The starting design is a 123-residue nanobody, modelled with all three CDR loops against the ribosomal silencing factor RsfS from Planctomycetaceae. Nothing here is measured: structures and binding effects alike are computational predictions.

Target: MRGKETVVLDLRAVTPLFDFFVISTGSNTRQTRAMAEEVNRVLKGQGSPRQAVEGLEPGSWIVQDYGDIVLHVFTPEDRDRYDLEHLWGDAPKIEWSKLILDGAVSA

Starting binder: QVQLQESGGGLVQAGGSLRLSCTASGRTAIVFSMGWFRQAPGKEREFVATVNWLFGDTDYADSVKGRFTISRDNAKNTVYLQMNSLKPEDTAVYYCAALRLGRGGGSGTGAYWGQGTQVTVSS

Numbering is sequential along each chain, and residues are the binder's unless marked as the target's. In CDR1, I30 rests on target L43 and I69, and F32 on target V8, V22 and W96. CDR2 sets L54 and F55 against the target helix bearing V39, while framework R72 pairs with target E38. In CDR3, L99 meets target W96 and L99, and L101 meets target F20 and I69. Each step edits the incumbent, the best design so far.

## Step 1: L99→D

Problem: With L99→D in CDR3, would the predicted complex be more or less stable?

Solution: Less stable. Leucine lies against target W96 and L99, whereas the aspartate variant has no reliable pose. A charge probably suits this nonpolar patch poorly.

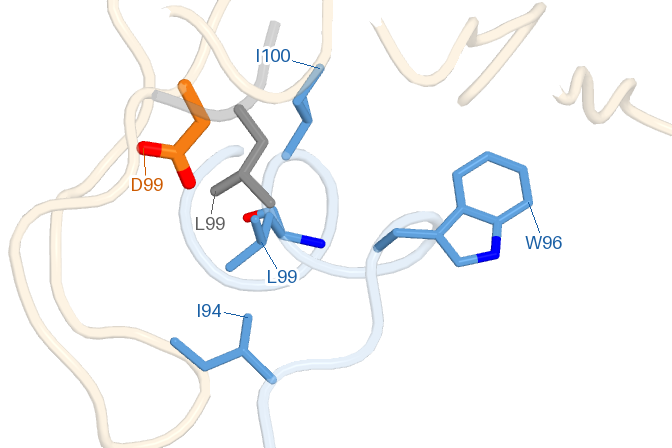
L99→D, with the old side chain gray, the new one orange, and target I94, W96, L99 and I100 blue. Throughout, dashed lines are the polar contacts of just the one model drawn; the discussion ignores those that don't recur across predictions.

## Step 2: T109→G

Problem: Does T109→G in CDR3 make the modelled association less stable?

Solution: No, it becomes more stable, and the edit is kept. Threonine hydrogen-bonds to target R12 and rests on target F20; glycine only grazes target S106 and A107. Framework W113 also leaves target L101. These losses do not explain the gain, though glycine's flexibility may let the loop settle better.

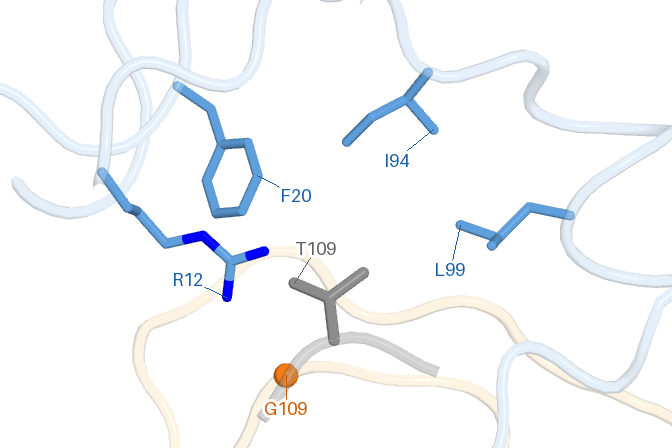
T109→G with target R12, F20, I94 and L99.

## Step 3: I30→V

Problem: Rate I30→V in CDR1 for predicted binding: helps, hurts, or neutral?

Solution: Hurts. In the incumbent, isoleucine reaches target L43, S48 and I69. Valine, one carbon smaller, keeps only target L43, suggesting that this site needs the extra reach.

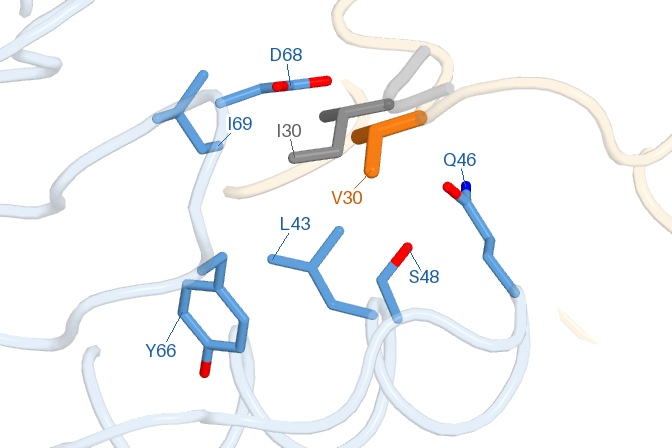
I30→V with target L43, S48 and I69.

## Step 4: L101→N

Problem: Could L101→N in CDR3 boost affinity?

Solution: No, predicted binding falls sharply. Leucine covers target F20 and I69, and with asparagine the binder cannot be placed with confidence. The side chains are similar in size, so polarity is the likely problem.

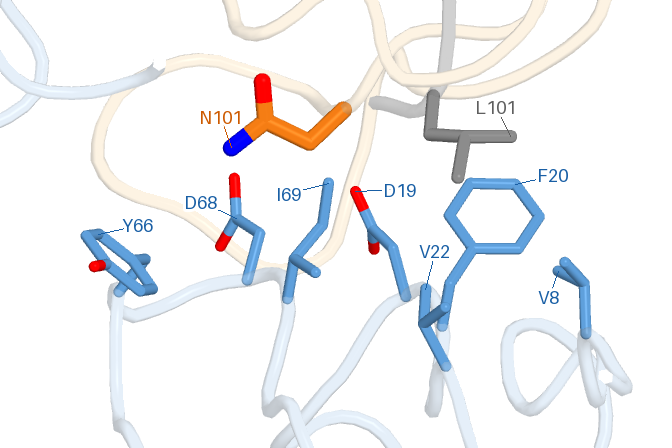
L101→N with target V8, F20 and I69.

## Step 5: G110→N

Problem: If G110→N goes into CDR3, is the modelled complex more or less stable?

Solution: Less stable. Neither residue holds a steady contact with the target, but the pose shifts. The loop may need a backbone shape that glycine adopts more easily.

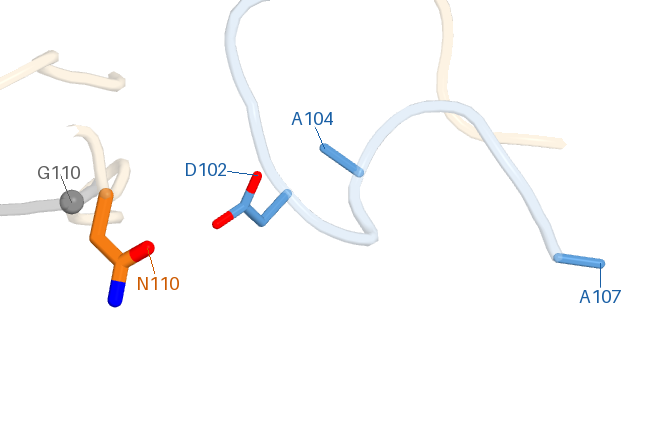
G110→N with target D102, A104 and A107.

## Step 6: I30→V/L54→Q/D57→E

Problem: Does I30→V/L54→Q/D57→E, across CDR1 and CDR2, weaken the predicted association?

Solution: Yes, greatly, and no dependable pose remains. In the incumbent, I30 and L54 share target L43, and D57 leans on target W96. Valine already hurts alone, and glutamine brings polarity to a nonpolar helix face, but each edit's share is unknown.

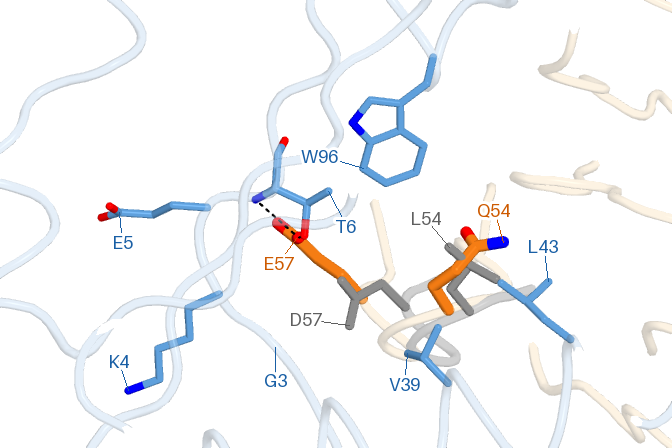
L54→Q and D57→E with target K4, V39, L43 and W96.

## Step 7: F55→V

Problem: Is F55→V in CDR2 predicted to help, hurt, or be neutral?

Solution: It hurts badly. The ring spans target T6, S24, M35, V39 and L71, bridging helix and strands. Valine is probably too small to fill that space, and the binder's placement becomes uncertain.

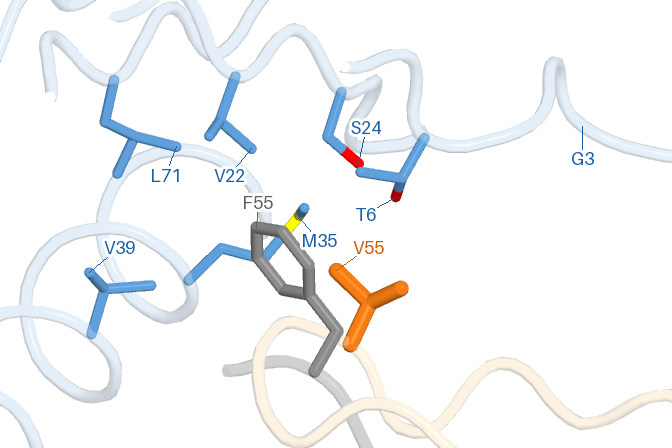
F55→V with target T6, S24, M35, V39 and L71.

## Step 8: V31→A/L101→P/Y112→R

Problem: Could V31→A/L101→P/Y112→R, across CDR1 and CDR3, strengthen binding?

Solution: No, it is expected to weaken binding greatly. Beforehand, the V31 backbone bonds to target Q46, L101 covers target F20 and I69, and Y112 has no lasting contact. Afterward, no trustworthy pose emerges. Proline may distort CDR3 and remove leucine's packing, though its effect is not isolated.

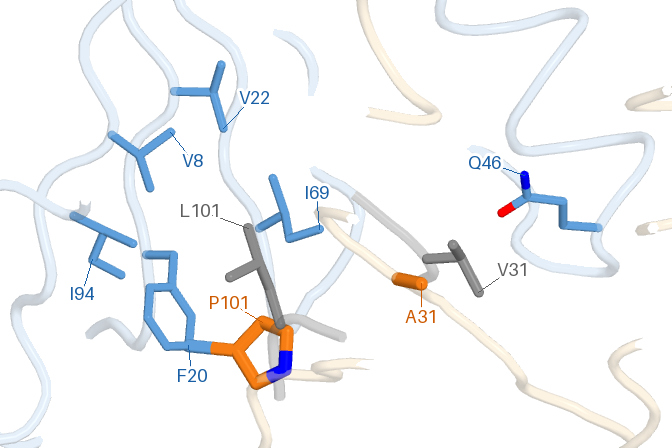
V31→A and L101→P with target F20, Q46 and I69.

## Step 9: T50→A/D59→W/L99→F

Problem: With T50→A/D59→W/L99→F in CDR2 and CDR3, would the computed complex be more or less stable?

Solution: Far less stable, with no clear docking position. In the incumbent, T50 touches target S97, D59 hydrogen-bonds to it, and L99 meets target W96 and L99. The new rings may crowd this stretch, but no single edit can be blamed.

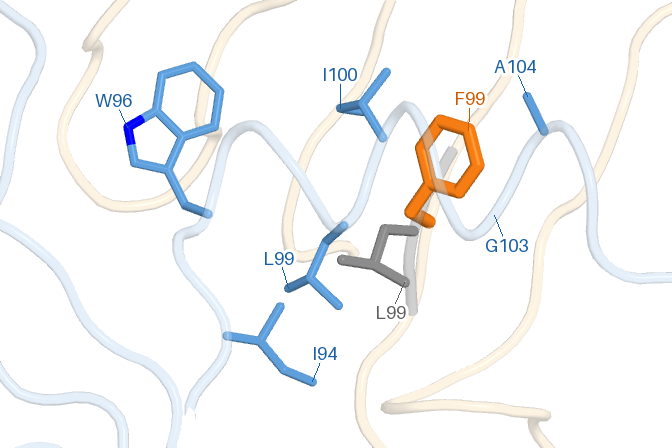
L99→F with target W96, L99 and I100.

## Step 10: N52→W

Problem: Does N52→W in CDR2 destabilize the modelled association?

Solution: Yes, severely. Asparagine fits against target W96, while tryptophan leaves the pose unresolved. There is probably no room for so large a side chain.

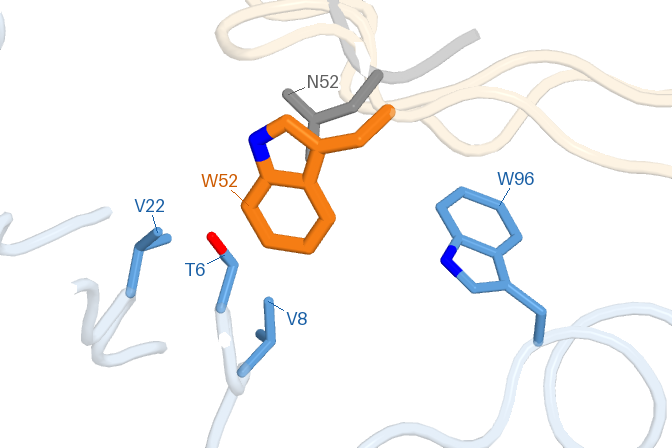
N52→W with target T6, V8, V22 and W96.

## Step 11: W53→L

Problem: Rate W53→L in CDR2 for predicted binding: helps, hurts, or neutral?

Solution: Helps, and it joins T109→G in the incumbent. Both residues merely brush target V42 and Q46. Elsewhere, F32 gains target L99, D57 forms a salt bridge with target K4, and A97 reaches target I100, while binder L99 leaves target W96. Removing bulk may let the binder reseat itself.

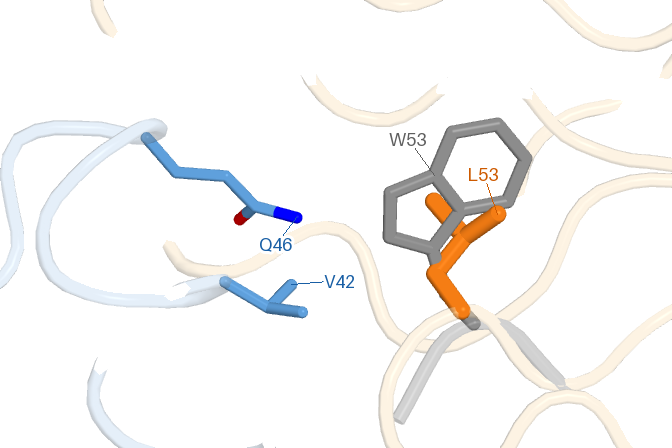
W53→L with target V42 and Q46.

## Step 12: V31→I

Problem: Could V31→I in CDR1 boost affinity?

Solution: No, predicted binding stays about level, and the incumbent stands. Both residues hydrogen-bond to target Q46 through the backbone, which an extra side-chain carbon need not disturb.

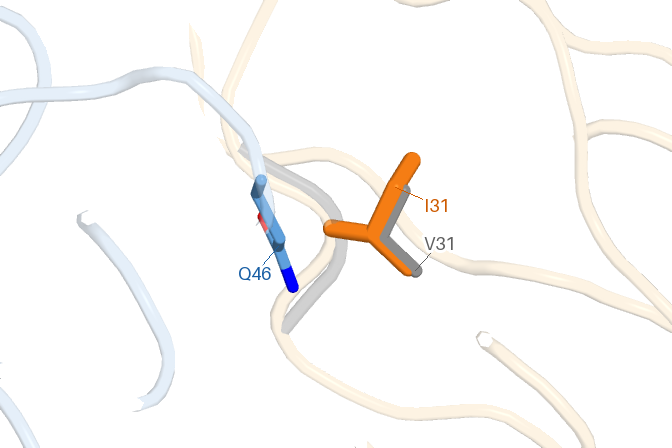
V31→I with target Q46.

## Step 13: G105→T

Problem: If G105→T goes into CDR3, is the predicted complex more or less stable?

Solution: About equally stable, so glycine stays. Glycine has no persistent contact here, while threonine hydrogen-bonds to target R12 through backbone and side chain. Those bonds may only replace bonds to water.

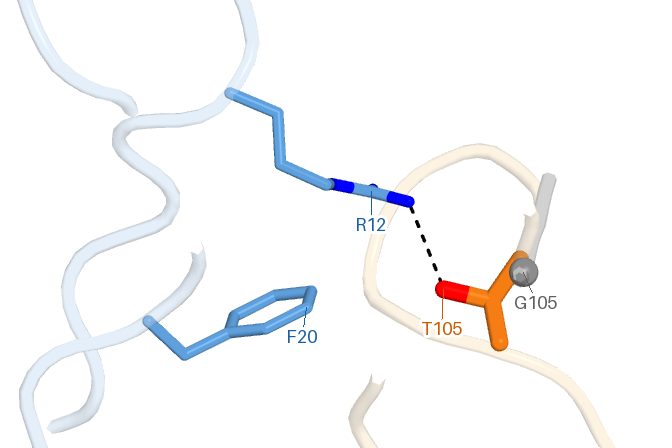
G105→T with target R12 and F20.

## Step 14: V31→I/L99→V/A111→D

Problem: Does V31→I/L99→V/A111→D, across CDR1 and CDR3, make the computed association less stable?

Solution: No, it becomes far more stable, and all three edits are kept. I31 retains the backbone bond to target Q46, and V99, like leucine, contacts target L99 and I100. D111 gives up alanine's contact with target G103. Elsewhere, framework R45 gains a salt bridge with target D102, framework F47 meets target I100, and L101 reaches target V8. Since V31→I alone is neutral, the gain probably involves one or both CDR3 edits, perhaps through better seating of the framework.

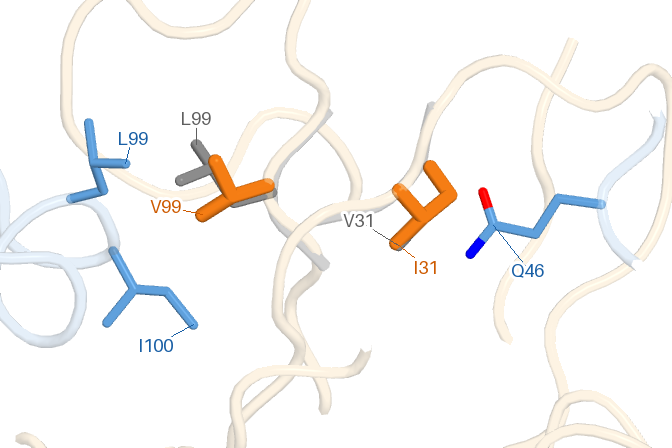
V31→I and L99→V with target Q46, L99 and I100.

## Step 15: I31→H

Problem: Is I31→H in CDR1 predicted to help, hurt, or be neutral?

Solution: It hurts greatly. The backbone bond to target Q46 survives, but salt bridges from R45 to target D102 and from R72 to target E38 disappear. New packing, including S33 on target W96, does not compensate. Valine and isoleucine, both branched near the backbone, may support the loop better.

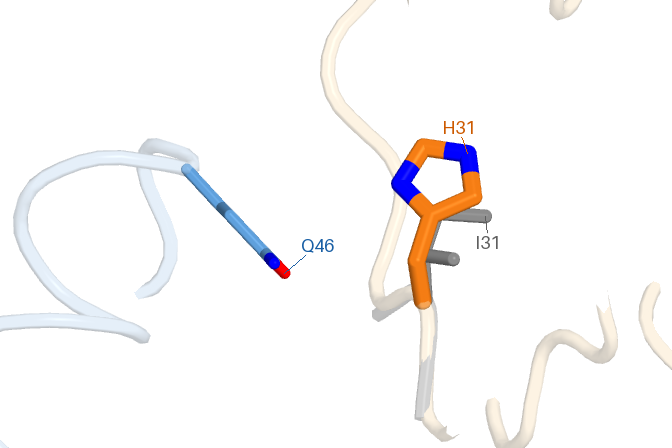
I31→H with target Q46.

## Step 16: G102→R

Problem: Could G102→R in CDR3 strengthen binding?

Solution: No, it is predicted to reduce binding. Arginine keeps the backbone bond to target R12, and T50 gains target I100. However, G109 and G110 lose their backbone pairing with target L101 and I100, and R45 loses target D102. The long side chain may displace the rest of CDR3.

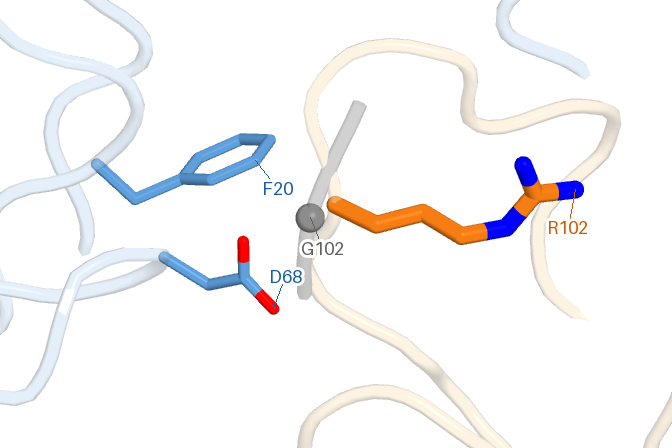
G102→R with target F20 and D68.

## Step 17: N52→K/G105→E/S107→D

Problem: With N52→K/G105→E/S107→D in CDR2 and CDR3, would the modelled complex be more or less stable?

Solution: Far less stable, with no convincing pose. In the incumbent, N52 sits against target W96, while the G105 backbone and S107 hydrogen-bond to target R12. Lysine may, like tryptophan, be too large at 52, or the acids may reshape CDR3; the effects cannot be separated.

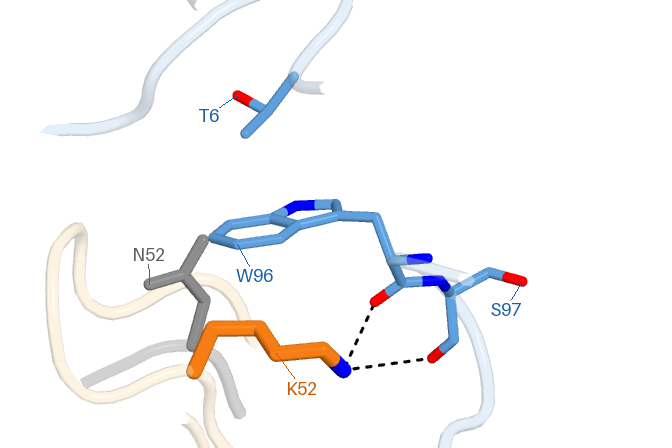
N52→K with target T6, W96 and S97.

## Step 18: F32→L

Problem: Does F32→L in CDR1 weaken the predicted association?

Solution: Yes, greatly. Phenylalanine nestles among target V8, V22, W96 and L99; leucine loses target V22 and only skims the others. The R45 salt bridge also goes. This site seems to need the ring's size and shape as well as its hydrophobicity.

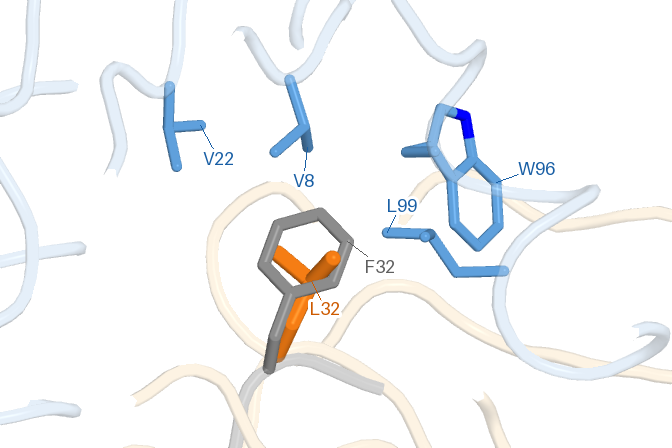
F32→L with target V8, V22, W96 and L99.

## Step 19: I31→E

Problem: Rate I31→E in CDR1 for computed binding: helps, hurts, or neutral?

Solution: Hurts badly. The backbone still bonds to target Q46, but I30 loses target S48, R45 loses target D102, and R103 loses its backbone bond to target R12. As with histidine, the damage appears indirect, perhaps through loop shape.

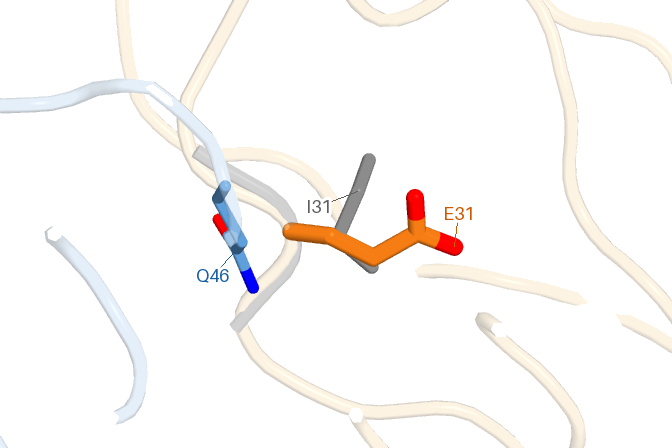
I31→E with target Q46.

## What the predictions favor

The best design comes from step 14 and carries V31→I/W53→L/L99→V/T109→G/A111→D. It is predicted to bind far better than the start, with a confidently modelled interface.

Final binder: QVQLQESGGGLVQAGGSLRLSCTASGRTAIIFSMGWFRQAPGKEREFVATVNLLFGDTDYADSVKGRFTISRDNAKNTVYLQMNSLKPEDTAVYYCAAVRLGRGGGSGGGDYWGQGTQVTVSS

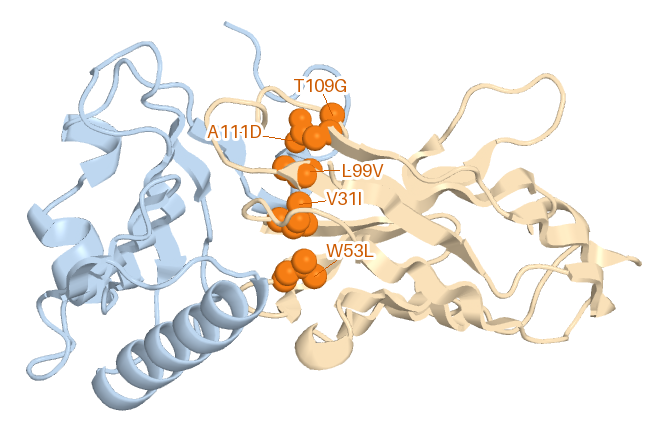
The final complex, with the target pale blue, the binder pale orange, and side chains that differ from the start as orange spheres.

The predictions favor closely fitted nonpolar side chains: aromatic F32 beside target V8 and W96, aromatic F55 beside target M35 and V39, I30 on target L43 and I69, and L101 on target F20 and I69. They also favor a compact residue at 52, an aliphatic one at 99, valine or isoleucine at 31, and leucine over tryptophan at 53.

Around this core, the favored design pairs the backbones of G109 and G110 with target L99 to L101, hydrogen-bonds CDR3 to target R12, and lays framework F37 and F47 on target I100 and L101. Salt bridges link R45, D57, R72 and R103 to target D102, K4, E38 and D19, respectively.

The predictions argue against shrinking 30, 32 or 55, putting polar groups at 99 or 101, placing histidine or glutamate at 31, and adding bulk at 52, 102 or 110. An added hydrogen bond need not help, so judge each edit by the whole interface.